A surface crowded with charges poses an awkward problem for a binder: water already suits these groups, and covering them has a cost that new contacts must repay. The target here, a winged helix-turn-helix transcriptional regulator from a Geminicoccaceae bacterium, offers such a site, mostly helical and rich in glutamate and arginine, with a few nonpolar residues between.

Target sequence: MSRLLDLEHFVPFRLNRLAGEISRRLSFVYGERFGIDIPQWRVIVTLGDGRNARAQDIANHTRMHKSSVSRAVSRLIARGLVERSSNDLDRREAPLQLTAEGERIFAELAPVVLDFEQCFLEGLEIGDRRSLQLLLDRLERKLGIGDT

The binder is an antibody Fv, with VH and VL each numbered sequentially. Its starting sequence: VH: DVQLQESGPSLVKPSQTLSLTCSVTGDSIRNQFWSWIRKFPGNRLEYMGYVTRRGGTGYNPSLKSRISITRDTSKNQYYLDLNSVTTEDTATYYCANYGMDYWGQGTLVTVSA VL: DIVLTQSPATLSVTPGNSVSLSCRASQSVRNNLHWYQQKSHESPRLLIKYASTRESGIPSRFRGRGRGTRFRLSINSVETEDFGMYFCQQRFSENNTFGGGTKLEIK

Structure prediction before any mutation:
């Protein structure tokens, strides 16, 4: 049966499905080690290695809904993994950062997710891996993301 | 091939500060988290705390008012200070990386009057 | 604090036989539980990380399993070099804790 929209050749559908499957498989690792879900992991990664960001910046960077970021941040604060900066007079707009414990979890998980990436790309020749990065860069620039 | 070596006094008097040094070779201390662990007489292990790659710390709550873990990246060393010791702090003290796949030899510290 | 309870406290075994050591957590640590061996006058040695992953260089006769609150370390066909103390440790929480240990001794 011929369809008006062939999903198996529709790039936005394929990218979304691929990213979803990658995220799901990675989530087994950090879920099994620390009981962290996908929204929480995305907050942790954004704040990793001493980065600071406001909740709005996290939502923009990760393309997460603002309410999902807010819920993840609240749970991470309650667990002692994320804190607000003590420098700001307005608590609602204070940048967020990882605590020492949040940095511990990030440091323990970062090598494993990098290993996952290497295994995921292993079937591609080096030239194809480079081409993939170039194509992603080009597409992201067309959409006004990346290179920041 | 990371190696750790504890150093410091073997005898400390009650109420004094116990100070130990861990010297690390084979890797820069900036690259990992580093821990102190102690083993009491009777084979009980206690995790004391850690220092992060960025110098933040996390401490065992039972020690939090008395413990300090610091580091000197130029010497590739990190340190334990335990204030106001009592005879109950007599133990073998170990330094280790956070994953605890590398341990120092351990140093026995006796606290006695 | 997450309390880890190891049992038995002492386990006597004839070399060649197999044993199983227990570690029970007071609350879930997911798979973030690790096993160490400590022989007399030595530092602890990491055997198993994340419940079931053997550290490099650890013989295949050591096997870990479990998740949540109940964990076991199995040693198939115990060898004379295996005698000593065995500890479990959780790193799920910031305040890492160790179990009280199981002494494995010759029968």
């Amino acid at each position: 049966m011929s369809r008006l929209l062939d999903l198996e050749h529709f790039v936005p559908f394929r990218l979304n499905r691929l990213a979803g499957e990658i995220s799901r498989r990675l989530s087994f690792v950090y879920g099994e080690r620390f009981g962290i879900d996908i929204p929480q992991w995305r907050v942790i990664v954004t704040l990793g290695d001493g980065r600071n960001a406001r909740a709005q910046d996290i939502a923009n960077h990760t393309r997460m809904h603002k309410s999902s970021v807010s819920r993840a941040v609240s749970r991470l604060i309650a667990r002692g993994l994320v804190e607000r900066s003590s420098n700001d007079l307005d608590r609602r707009e204070a940048p967020l950062q990882l605590t020492a414990e949040g940095e511990r979890i990030f440091a323990e998980l970062a090598p494993v997710v990098l290993d996952f990436e290497q295994c995921f790309l292993e079937g591609l020749e080096i030239g194809d891996r480079r081409s993939l990065q170039l194509l992603l860069d080009r597409l992201e620039r067309k959409l006004g993301i990346g290179d920041t | 091939d990371v190696q750790l070596q504890e150093s410091g006094p073997s005898l400390v008097k009650p109420s004094q500060t116990l100070s130990l040094t861990c010297s690390v070779t084979g890797d820069s201390i900036r690259n990992q988290f580093w821990s102190w662990i102690r083993k009491f007489p009777g084979n009980r292990l206690e995790y004391m705390g850690y220092v992060t790659r960025r110098g933040g710390t996390g401490y065992n709550p039972s020690l939090k008012s008395r413990i300090s873990i610091t580091r000197d990246t130029s010497k590739n060393q990190y340190y334990l200070d335990l204030n106001s010791v009592t005879t109950e702090d007599t133990a073998t003290y170990y330094c280790a990386n956070y994953g605890m796949d590398y341990w120092g030899q351990g140093t026995l510290v006796t606290v006695s009057a | 604090d997450i309390v880890l309870t190891q049992s038995p406290a002492t386990l006597s075994v004839t070399p060649g036989n197999s044993v199983s050591l227990s570690c029970r957590a007071s609350q879930s640590v997911r798979n973030n539980l690790h096993w160490y061996q400590q022989k007399s006058h030595e530092s602890p040695r990491l055997l198993i990380k994340y419940a079931s992953t053997r550290e490099s260089g650890i013989p295949s006769r050591f096997r870990g399993r479990g998740r949540g609150t109940r964990f076991r370390l199995s040693i198939n066909s115990v060898e004379t070099e295996d005698f000593g103390m065995y500890f479990c440790q959780q790193r799920f929480s910031e305040n890492n804790t160790f179990g009280g240990g199981t002494k494995l001794e010759i029968k």

All structures here are computer models, and the binding effects are predicted from them, not measured.

At the start, VH covers the target helix around A100, E103 and R104 and reaches the loop at D49. VL meets target E32 through G35, along with E101, R104 and E108. Each variant is built on the current lead and compared with it.

What happens with two VH swaps, R to G at position 54 and Y to R at position 98? The variant ranks far worse. In the starting design, VH R54 rests against target D49 and G50, while VH Y98 lies against target R104 and hydrogen-bonds to it. The variant has no reliable modelled placement. Repulsion between the new arginine and R104 is plausible, but either swap could be responsible.

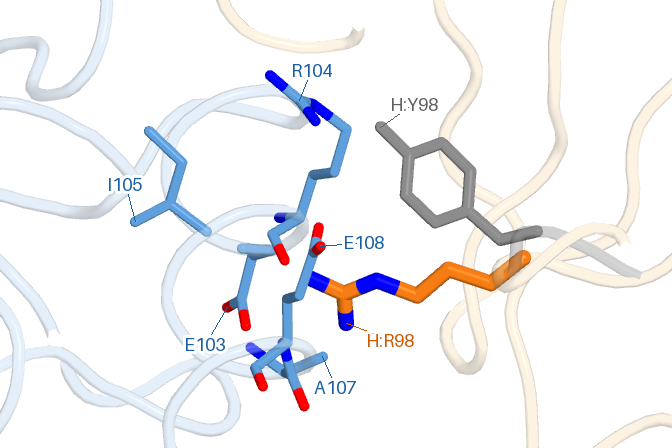
VH Y to R at position 98, overlaid on the earlier pose, with the old side chain gray, the new one orange, and target residues including R104 and E108 blue. Dashes in these pictures mark polar contacts in a single prediction; the discussion ignores those that don't recur across predictions.

How about Y to D at VH position 98? The ranking hardly moves, and the swap is not kept. Aspartate might be expected to pair with target R104, yet it finds no lasting partner. This suggests that the tyrosine's contacts with R104 are dispensable.

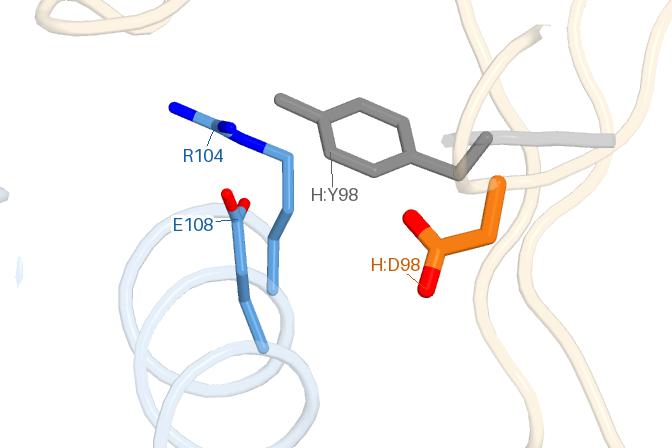
VH Y to D at position 98, beside target R104 and E108.

What comes of pairing G to T at VH position 56 with S to G at VL position 93? Together they rank worse. VH G56 only grazes target A100, and VL S93 brushes target E101 and R104. The new complex is too uncertain to read, and such faint original contacts do not explain the decline.

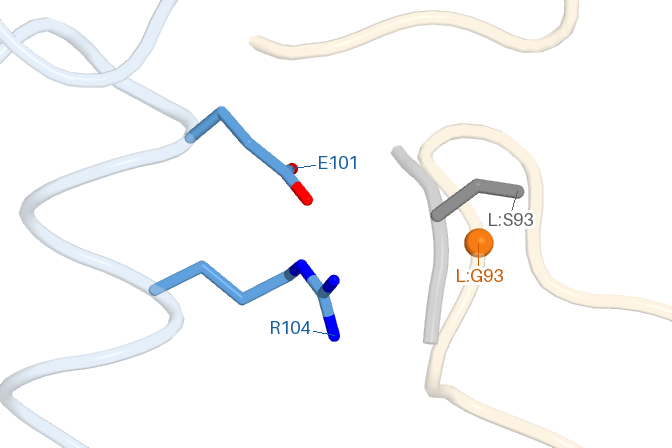
VL S to G at position 93, near target E101 and R104.

Does F to Y at both VH position 33 and VL position 92 matter? This variant ranks about level, so the starting design stays. VH Y33 keeps the ring's contacts with target E103, R104 and A107 and adds hydrogen bonding to E103. VL Y92 stays against target F34 and bonds to R104 through its backbone. Meanwhile, VH Y50 and T52 lose their packing against target A100, perhaps offsetting the gains.

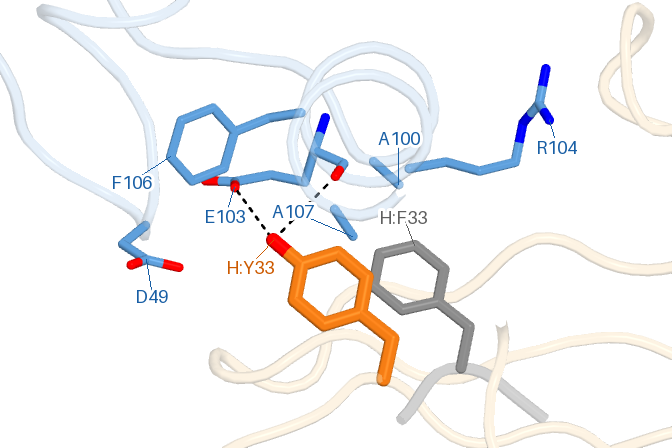
VH F to Y at position 33, among target residues including E103, R104 and A107.

And Y to L at VH position 50? Leucine ranks worse. The tyrosine lies against target A100 and R104 and hydrogen-bonds to the side chain and backbone of E101. No dependable structure emerges for the variant, but leucine is shorter and lacks a hydroxyl, so losing those bonds is a likely cost.

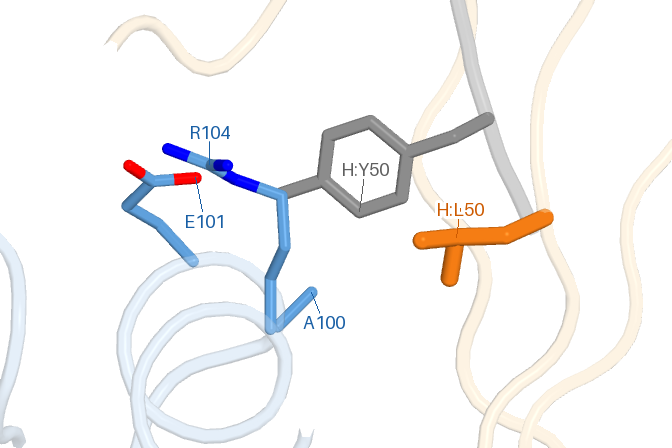
VH Y to L at position 50, with target A100, E101 and R104.

On the other chain, what does Y to F at VL position 50 do? It ranks worse than the current lead. This tyrosine contacts target R33 and E108 and hydrogen-bonds to the latter. Phenylalanine removes only the hydroxyl, which points to that bond as useful, although the variant's own contacts remain uncertain.

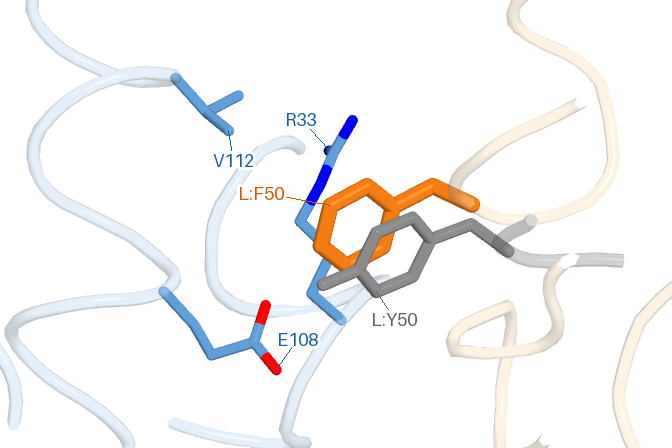
VL Y to F at position 50, with target R33, E108 and V112.

How does F to L at VH position 33 fare? It ranks better and becomes the current lead. Leucine retains packing against target R104 and A107 but gives up E103, which VH T52 now touches. Some hydrogen bonds to the target backbone disappear elsewhere. A smaller nonpolar side chain may fit more comfortably against the alanine and the arginine's hydrocarbon stem.

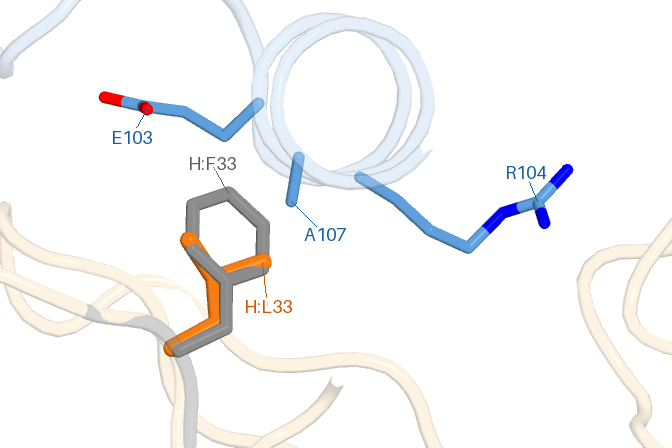
VH F to L at position 33, with the old binder overlaid on the new pose near target E103, R104 and A107.

What if Y to R at VH position 98 accompanies F to I at VL position 92? The pair ranks far worse. In the current lead, VH Y98 packs against and hydrogen-bonds to target R104 and E108, while the backbone of VL F92 bonds to R104. The variant cannot be placed with confidence. Suspicion again falls on arginine at 98, though it is never tested alone.

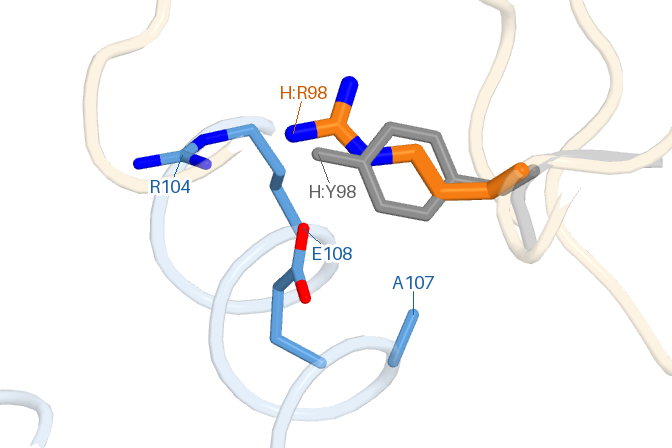
VH Y to R at position 98, overlaid on the earlier pose beside target R104, A107 and E108.

What is the effect of T to I at VH position 57? The ranking is essentially unchanged, and threonine stays. Both residues only skim target A100, so the added hydrocarbon probably has little to cover.

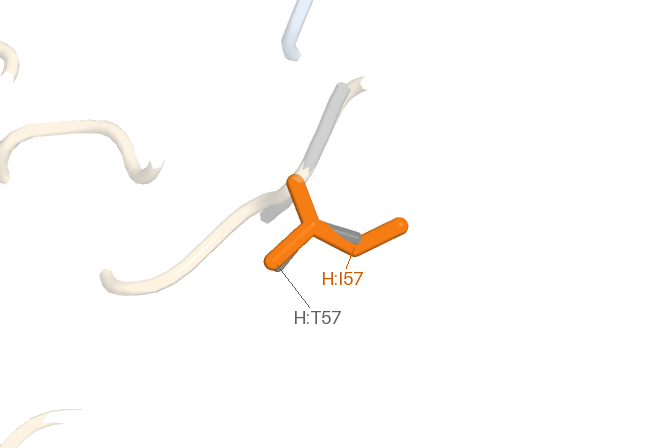
VH T to I at position 57, with no target residue close enough to draw.

Where does L to H at VH position 33 land? Histidine ranks worse. It preserves the packing against target R104 and A107 and even adds a hydrogen bond to the backbone of E103, while contacts elsewhere shift both ways. That bond may not repay the cost of taking a polar ring out of water.

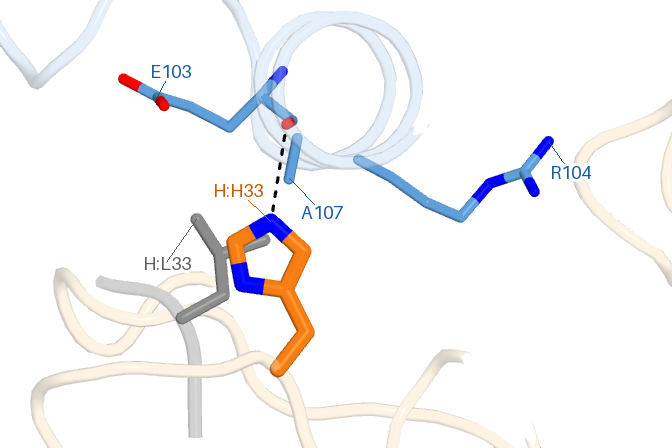
VH L to H at position 33, with target E103, R104 and A107.

What about two VH swaps, G to N at position 56 and Y to G at position 98? The combination ranks better, and both carry forward. VH N56 now sits against target A100, which glycine scarcely reached. VH G98 gives up the tyrosine's hold on target R104 and E108, and VH Y50 regains a bond to the backbone of target E101. The benefit could come from new contacts, removal of a bulky ring, or both.

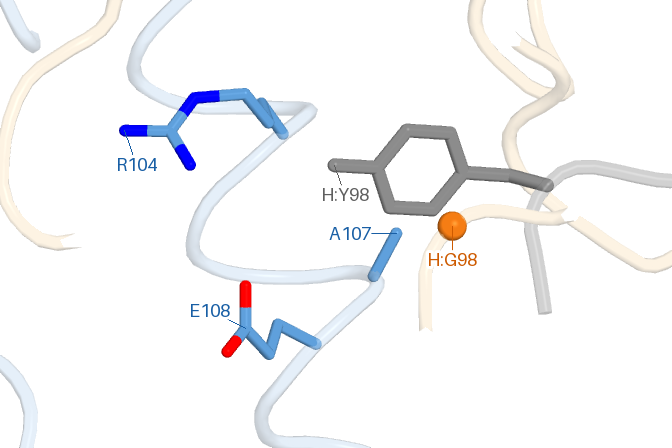
VH Y to G at position 98, near target R104, A107 and E108.

How does L to K at VH position 33 compare? It ranks far worse. The leucine rests against target R104, so lysine would bring a positive charge close to another. Repulsion is a reasonable inference, though there is no trustworthy model of the variant to confirm it.

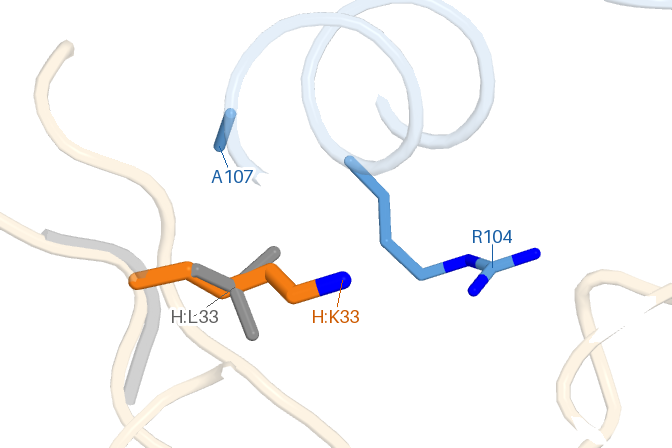
VH L to K at position 33, overlaid on the earlier pose by target R104 and A107.

What follows from G to L at VH position 98? This variant ranks better and takes over as the current lead. Where glycine made no stable contact, leucine packs against target A107 and E108, apparently filling space without adding charge. Elsewhere, VH T52 gains a hydrogen bond to target E103, and VH R53 shifts its salt bridge from E103 to target D49.

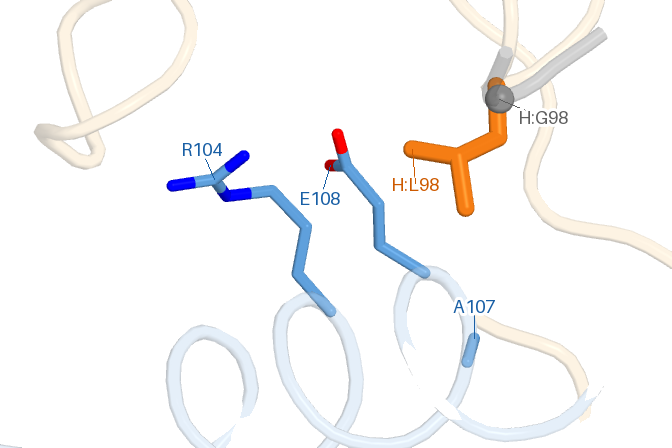
VH G to L at position 98, with target R104, A107 and E108.

Does N to S at VL position 32 change anything? Serine ranks better and joins the current lead. Both residues hydrogen-bond to the backbone of target R33. VL R30 gains packing against target R33 and F34, and VH L98 against R104, while Y50 in each chain loses some contact. The shorter side chain may let its neighbours settle closer, but the contacts give no clear answer.

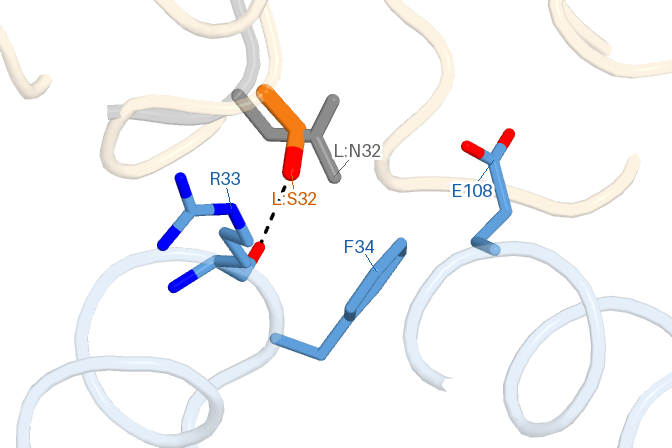
VL N to S at position 32, with target R33, F34 and E108.

And what of T to V at VH position 57? The two rank about equally, so threonine remains. Replacing its hydroxyl with a methyl leaves the same glancing contact with target A100, consistent with a position at the interface's edge.

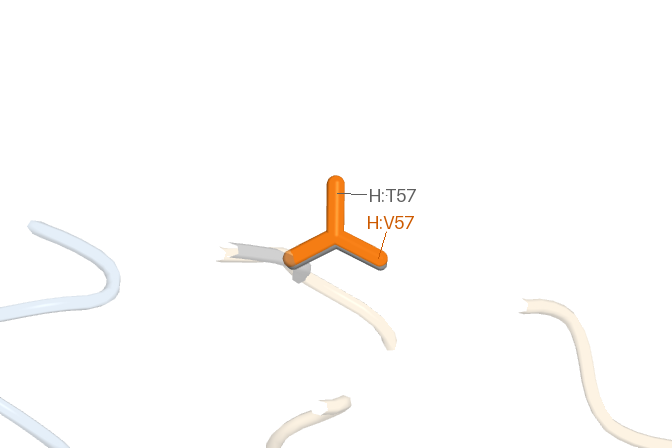
VH T to V at position 57, with no target residue near enough to show.

The best design overall carries VH L33, N56 and L98 plus VL S32. It ranks far better than the start, and its interface is confidently predicted.

Final sequence: VH: DVQLQESGPSLVKPSQTLSLTCSVTGDSIRNQLWSWIRKFPGNRLEYMGYVTRRGNTGYNPSLKSRISITRDTSKNQYYLDLNSVTTEDTATYYCANLGMDYWGQGTLVTVSA VL: DIVLTQSPATLSVTPGNSVSLSCRASQSVRNSLHWYQQKSHESPRLLIKYASTRESGIPSRFRGRGRGTRFRLSINSVETEDFGMYFCQQRFSENNTFGGGTKLEIK

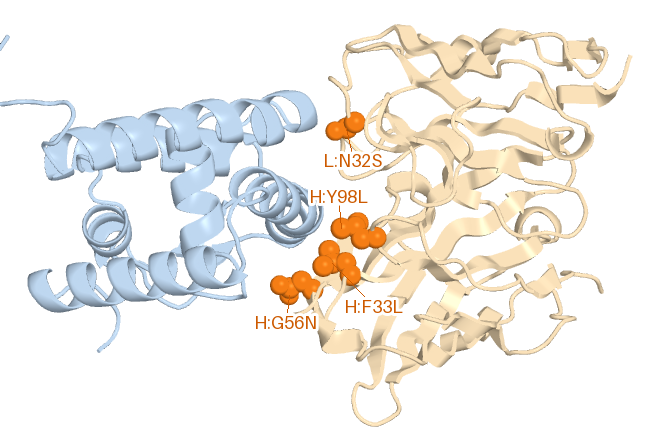
The whole final complex, with the target pale blue, the binder pale orange, and side chains that differ from the start as orange spheres.

For this target, the predictions favor medium-sized nonpolar side chains against R104 and A107, supplied by leucines at VH 33 and 98. Around them, they favor hydrogen-bonding groups: tyrosine at VH 50 for target A100 and E101, tyrosine at VL 50 for target E108, and a small serine at VL 32 for the backbone of target R33. Asparagine at VH 56 fits beside target A100, though its separate contribution is unknown. Salt bridges from VH R53 to target D49 and VL R91 to target E108 also support the modelled interface, but go untested.

The predictions argue against lysine or histidine at VH 33, against stripping the hydroxyl group from either position 50, and probably against arginine at VH 98. Near target R104, they favor covering the surface with hydrocarbon and keeping new positive charge away.